# Editing a nanobody against a HicB family antitoxin

The target is a type II toxin-antitoxin system HicB family antitoxin from the Patescibacteria group.

Target sequence: MPRQRIQFNLPVSILKEGKVFVAYSPAIDISTVGETFEEVQQRFEEAANIFFEETIEHQTFEEALLELGWQKENKRLVPPIVISNQTKLFSLSHDAPTPHA

Starting nanobody, numbered sequentially along the chain: EVQLQASGGGFVQPGGSLRLSCAASGYTDGVLVIGWFRQAPGKEREFVSAILTYGSGRTYYADSVKGRFTISRDNSKNTVYLQMNSLRAEDTATYYCAPSSVYSRRFYPSYFNYWGQGTQVTVSS

Every structure and every effect on binding here is a computational call from a prediction model, not a measurement.

## Trial 1: S110F

The binder's S110, in CDR3, rests against the target's I50 and hydrogen-bonds to E54. With phenylalanine there, the modelled interaction is essentially unchanged, and the starting design remains the current lead.

The ring touches target I50, F51 and E54 but cannot make serine's hydrogen bond. Other contacts shift both ways: binder S104 gains a hydrogen bond to the backbone of target D29, while binder S101 loses its backbone bond with target V33. The gains and losses may simply cancel.

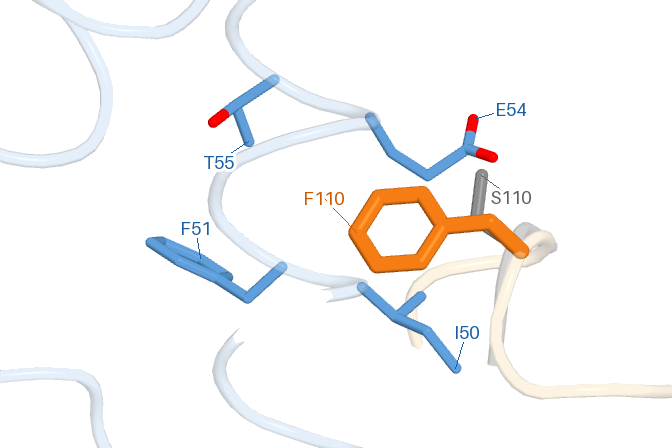
S110F beside target I50, F51, E54 and T55, with the old binder laid onto the new pose, the old side chain gray, the new one orange and target residues blue. Each close-up shows one of several predicted models, with close polar atoms joined by dashes; only those that persist from model to model count as bonds in the text.

## Trial 2: R105Y

R105, in the binder's CDR3, only grazes the target's D29 and E67. Tyrosine in its place is inferior by the score and is not kept.

The variant cannot be placed reliably on the target. Both nearby target residues are acidic, so arginine may supply an electrostatic attraction that a neutral ring lacks.

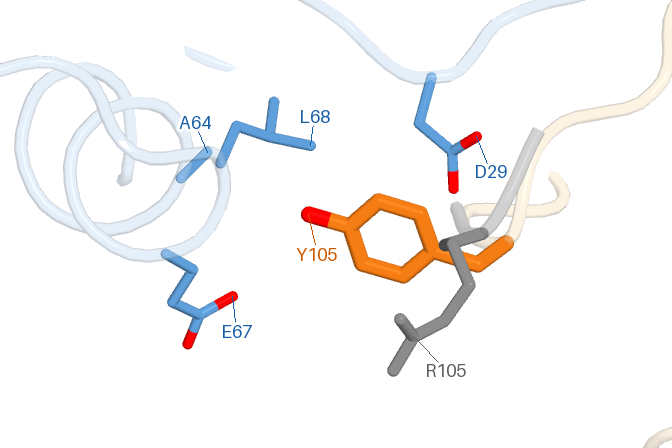
R105Y with target D29, A64, E67 and L68.

## Trial 3: R106G

The next binder residue, R106, lies against the target's A64 and forms a salt bridge with E67. The predicted effect of glycine is negative, so arginine stays.

No dependable complex emerges, which leaves the cause open. Glycine removes the whole side chain and also frees the backbone, possibly making CDR3 too flexible to hold its shape.

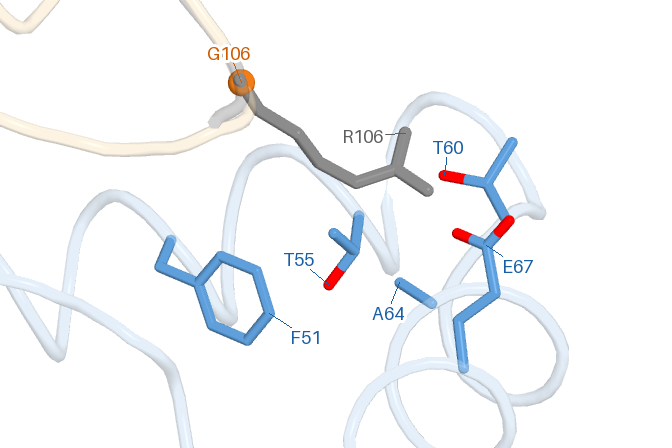
R106G near target F51, T55, T60, A64 and E67.

## Trial 4: V102Y

The binder's V102 sits against T32, on a target strand, and A47, on a target helix. When it becomes tyrosine, the modelled interaction gets weaker, and the edit is dropped.

The model finds no convincing way to dock this variant. A plausible reading is that the space between strand and helix suits a compact side chain and cannot take a large ring.

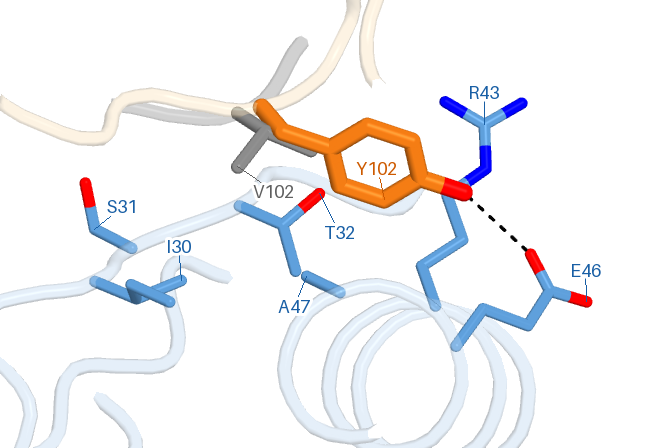
V102Y among target I30, S31, T32, R43, E46 and A47.

## Trial 5: G30R

G30, in the binder's CDR1, makes only glancing contact with the target's V33. Arginine here has a neutral predicted effect, leaving the current lead as it is.

The new side chain lies against target E35 and forms salt bridges with E35 and E39, but it also comes close to the positively charged R43. That repulsion may offset the attraction, so a new charge is best judged against all its neighbours.

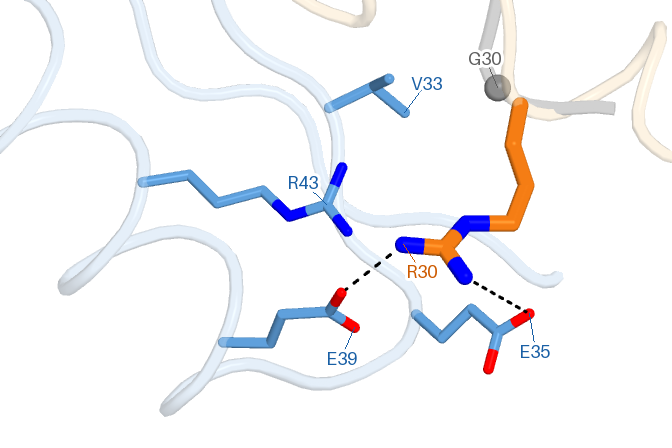
G30R alongside target V33, E35, E39 and R43.

## Trial 6: S110R

This edit puts arginine in place of the binder's S110, which touches target I50 and hydrogen-bonds to E54. The modelled interaction gets much stronger, and the variant becomes the current lead.

R110 lies along target I50 and E54 and forms salt bridges with both E53 and E54. Arginine seems to suit both parts of this helical patch, with a hydrocarbon stem for the isoleucine and a charged tip for the glutamates. Phenylalanine offered packing alone, which may be why it brought no gain.

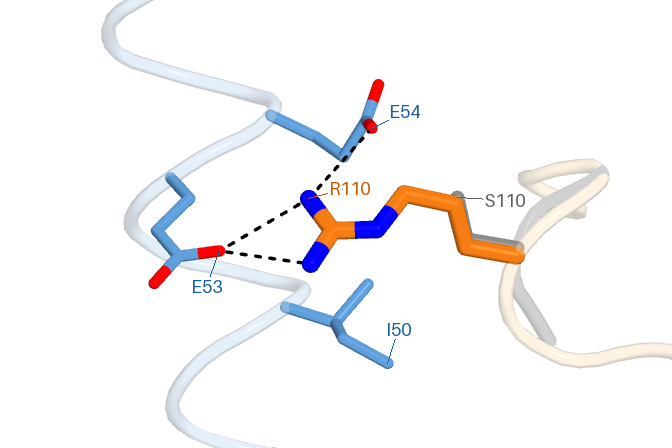
S110R against target I50, E53 and E54.

## Trial 7: Y108R

In the current lead, which now carries S110R, the binder's Y108 leans on the target's E54. Replacing it with arginine has a strongly negative predicted effect, and tyrosine is retained.

The variant has no trustworthy placement, although a positive charge near a glutamate looks reasonable on paper. The flat ring may provide a fit that arginine cannot copy, and target E54 already has a partner in binder R110.

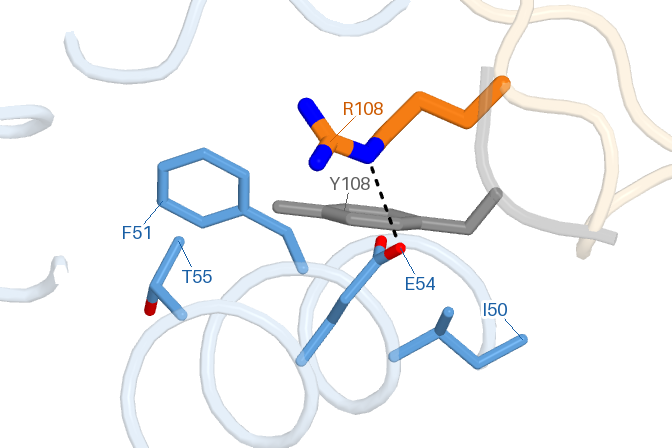
Y108R near target I50, F51, E54 and T55.

## Trial 8: Y108K

The same binder tyrosine, resting on target E54, now becomes lysine. This design is far inferior by the score and is set aside.

Again the model cannot settle on a complex. Two different positive side chains give the same result, suggesting that a flexible, charged chain is a poor substitute for the aromatic ring.

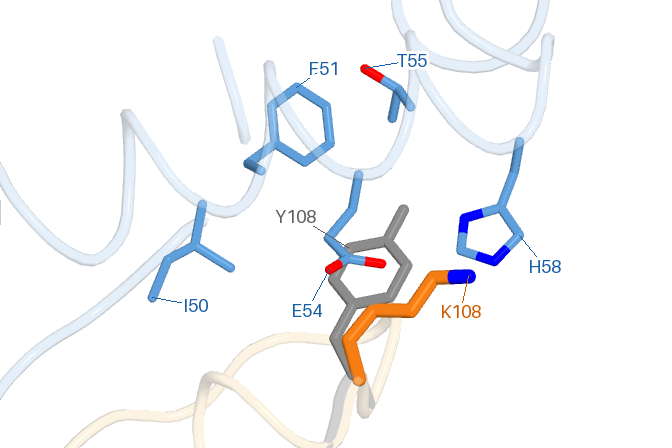
Y108K near target I50, F51, E54, T55 and H58, with the variant laid onto the earlier design's pose.

## Trial 9: L32A

The binder's L32, in CDR1, covers the target's strand residues S31, T32 and V33. Shortening it to alanine makes the modelled interaction weaker, so leucine stays.

Alanine just brushes target V33, and a new contact between binder S101 and target R43 does not make up the difference. Leucine probably matters because it is long enough to bury part of the strand's surface.

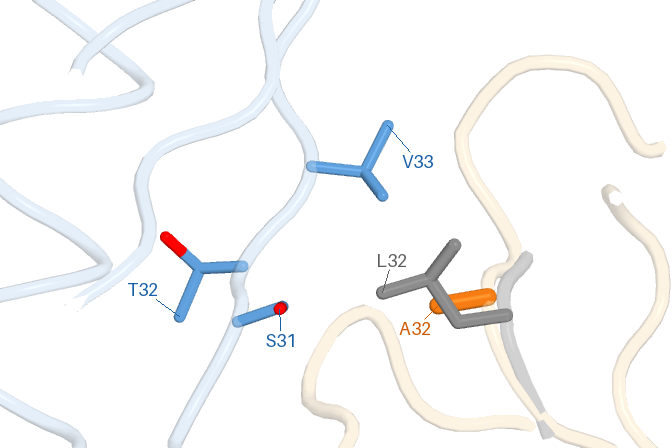
L32A over target S31, T32 and V33.

## Trial 10: S101N

S101, in the binder's CDR3, forms a backbone-to-backbone hydrogen bond with the target's V33. Asparagine is about level with the current lead by the score and is not adopted.

The backbone bond survives, and the longer side chain reaches target R43. That added touch alone seems to be worth little.

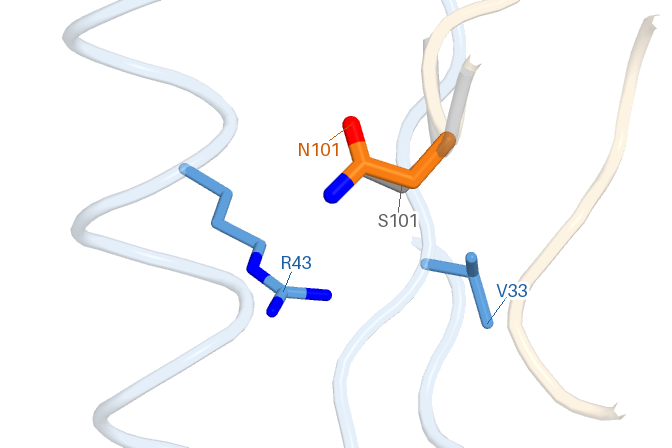
S101N with target V33 and R43.

## Trial 11: S101H

Histidine now replaces the binder's S101, whose backbone pairs with target V33. The predicted effect is positive, and the current lead becomes S101H + S110R.

H101 keeps the bond with target V33, adds a backbone hydrogen bond to T32 and lies against R43, while binder V102 loses its contact with T32. Asparagine also reached R43, so the gain more likely comes from the extra hydrogen bond or from the way a flat ring fits against the arginine.

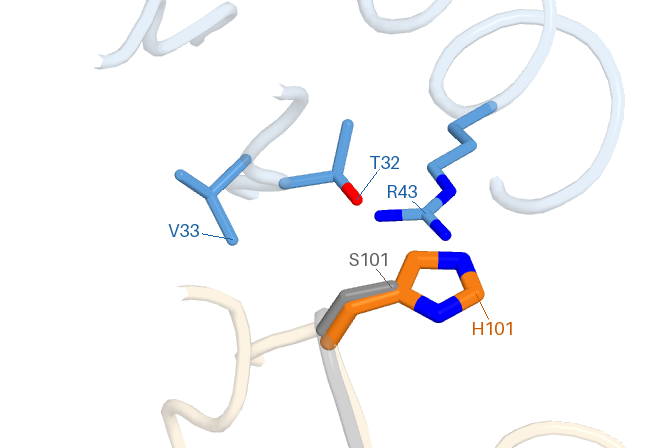
S101H beside target T32, V33 and R43.

## Trial 12: Y103G

The binder's Y103 holds the target's S31 through a hydrogen bond between their backbones. Changing it to glycine leaves the modelled interaction much the same, and the current lead stands.

The bond to S31 persists without any side chain, so the ring appears dispensable. Nearby, binder R106 picks up target F51, while binder H101, S104 and R105 lose their respective contacts with target T32, I30 and D29.

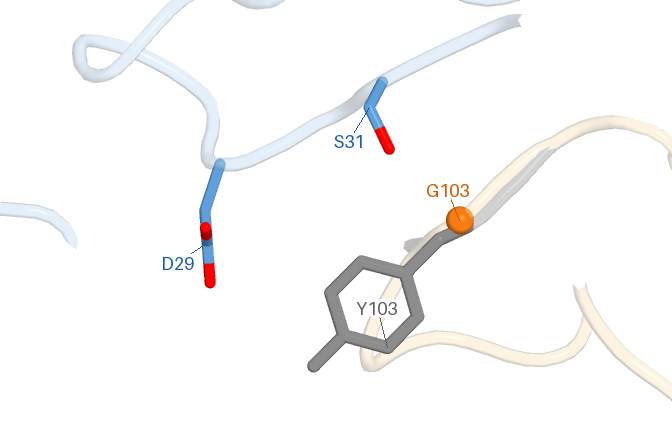
Y103G next to target D29 and S31.

## Trial 13: R110N

The binder's R110 touches target I50 and E54 and forms salt bridges with E53 and E54. With asparagine, the design is inferior by the score, so arginine is kept.

N110 contacts target I50 and hydrogen-bonds to E54, much as the original serine did, but both salt bridges are gone. This supports the idea that reach and positive charge are what set arginine apart here.

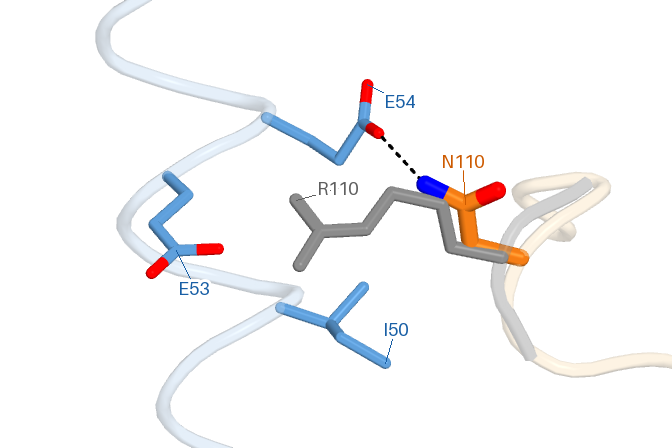
R110N against target I50, E53 and E54.

## Trial 14: Y103P

Proline takes the place of the binder's Y103, the backbone partner of target S31. The modelled interaction gets much weaker, and the edit is discarded.

The model offers no credible arrangement for the pair. Proline has no backbone NH to donate and restricts the chain's angles, either of which could disrupt pairing with the strand. Since glycine was tolerated, losing the tyrosine ring is an unlikely cause.

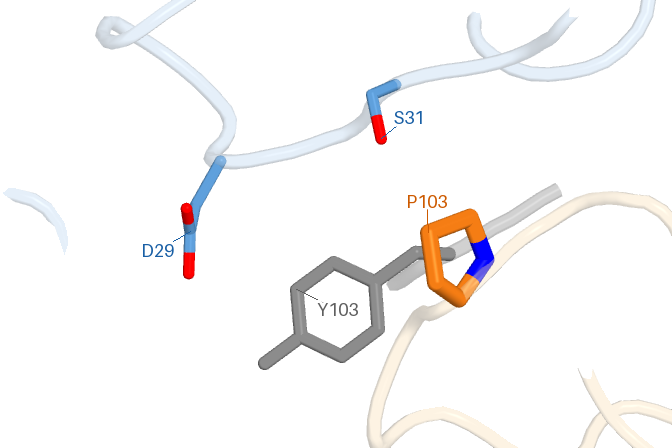
Y103P next to target D29 and S31.

## Trial 15: R106E

This edit reverses the charge of the binder's R106, which touches target A64 and forms a salt bridge with E67. The predicted effect is negligible, and the current lead keeps its arginine.

E106 makes no consistent contact with the target, so the salt bridge appears unnecessary in this design. The earlier loss with glycine may therefore reflect loop flexibility more than charge, though that edit was made before S110R and S101H were present.

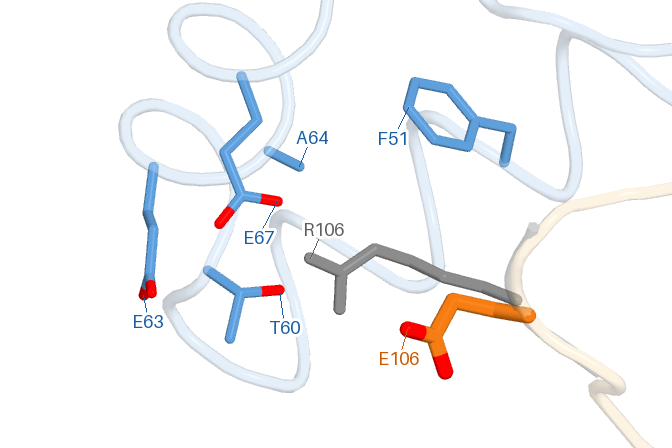
R106E near target F51, T60, E63, A64 and E67.

## Trial 16: Y108Q

In the current lead, the binder's Y108 rests on both F51 and E54 of the target. Glutamine proves far inferior by the score and is not carried forward.

Q108 still touches target E54 but loses F51. Binder R106 gains a contact with F51, while binder R105 comes away from target D29 and L68. Because a neutral replacement fares poorly too, the missing aromatic ring is the likeliest common cause of the losses at this position.

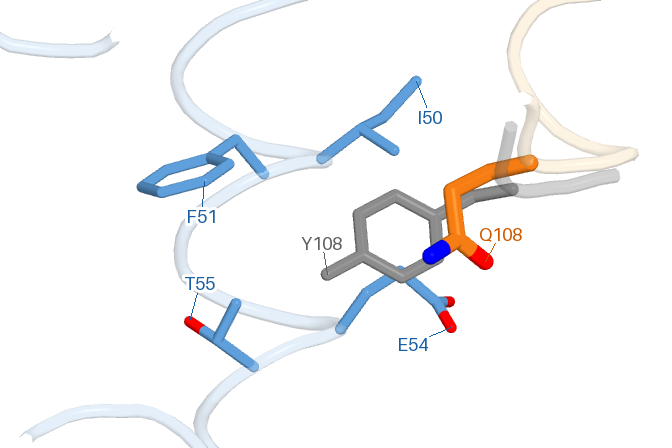
Y108Q beside target I50, F51, E54 and T55.

## Trial 17: Y103V

Here valine replaces the binder's Y103, which bonds through its backbone to target S31. The predicted effect is positive, making this variant the current lead.

V103 keeps that bond, while binder L32 loses its contact with target T32 and binder H101 loses its backbone bond with target V33. The contacts do not explain the gain. One possibility is that β-branched valine favors the extended backbone needed to pair with a strand, which glycine merely permits and proline disrupts.

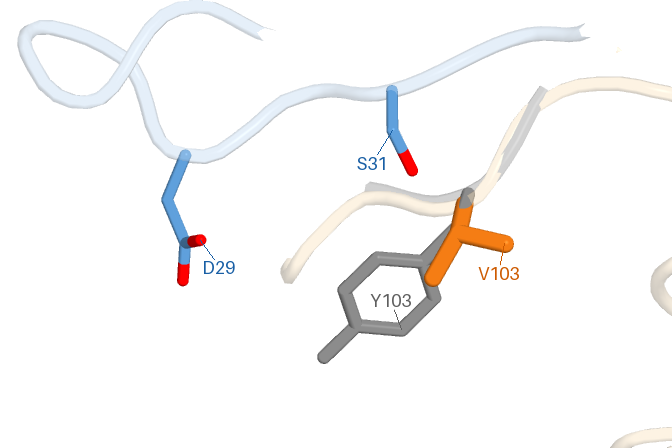
Y103V next to target D29 and S31.

## What this target wants from a binder

The best design overall is S101H + Y103V + S110R. It is far superior to the starting nanobody by the score, and its interface is predicted with confidence.

Final sequence: EVQLQASGGGFVQPGGSLRLSCAASGYTDGVLVIGWFRQAPGKEREFVSAILTYGSGRTYYADSVKGRFTISRDNSKNTVYLQMNSLRAEDTATYYCAPSHVVSRRFYPRYFNYWGQGTQVTVSS

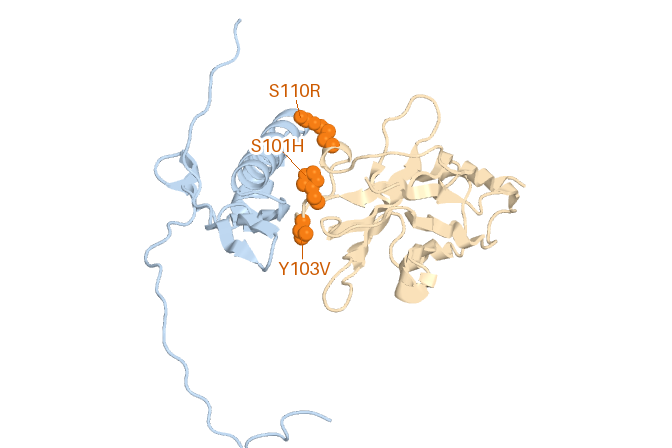
The whole final complex, with the target pale blue, the binder pale orange and the side chains that differ from the start as orange spheres.

The predictions favor a binder whose CDR3 engages both the target's strand and its helices. On the helical side, they favor arginine at binder position 110, spanning target I50, E53 and E54, and an aromatic ring at 108, against target F51 and E54. Binder Y111 contacts target A47 and I50 in both the starting and final designs, though no trial tests it.

Along the strand, they favor valine at binder position 103, with its backbone bonded to target S31, and histidine at 101, against target T32 and R43. Compact V102 suits the space by target A47, and CDR1's L32 provides hydrophobic cover for target V33. Arginine is preferred to tyrosine at binder position 105, where it ends up forming a salt bridge with target D29 and contacting L68 and the backbone of E67.

The predictions disfavor flexible polar or charged replacements for binder Y108, proline at 103, glycine at 106, a bulky ring at 102, and shorter side chains such as alanine at 32 or asparagine at 110. Salt bridges are not equally valuable: those from binder position 110 accompany a large predicted gain, those from position 30 bring none, and the one from 106 appears expendable.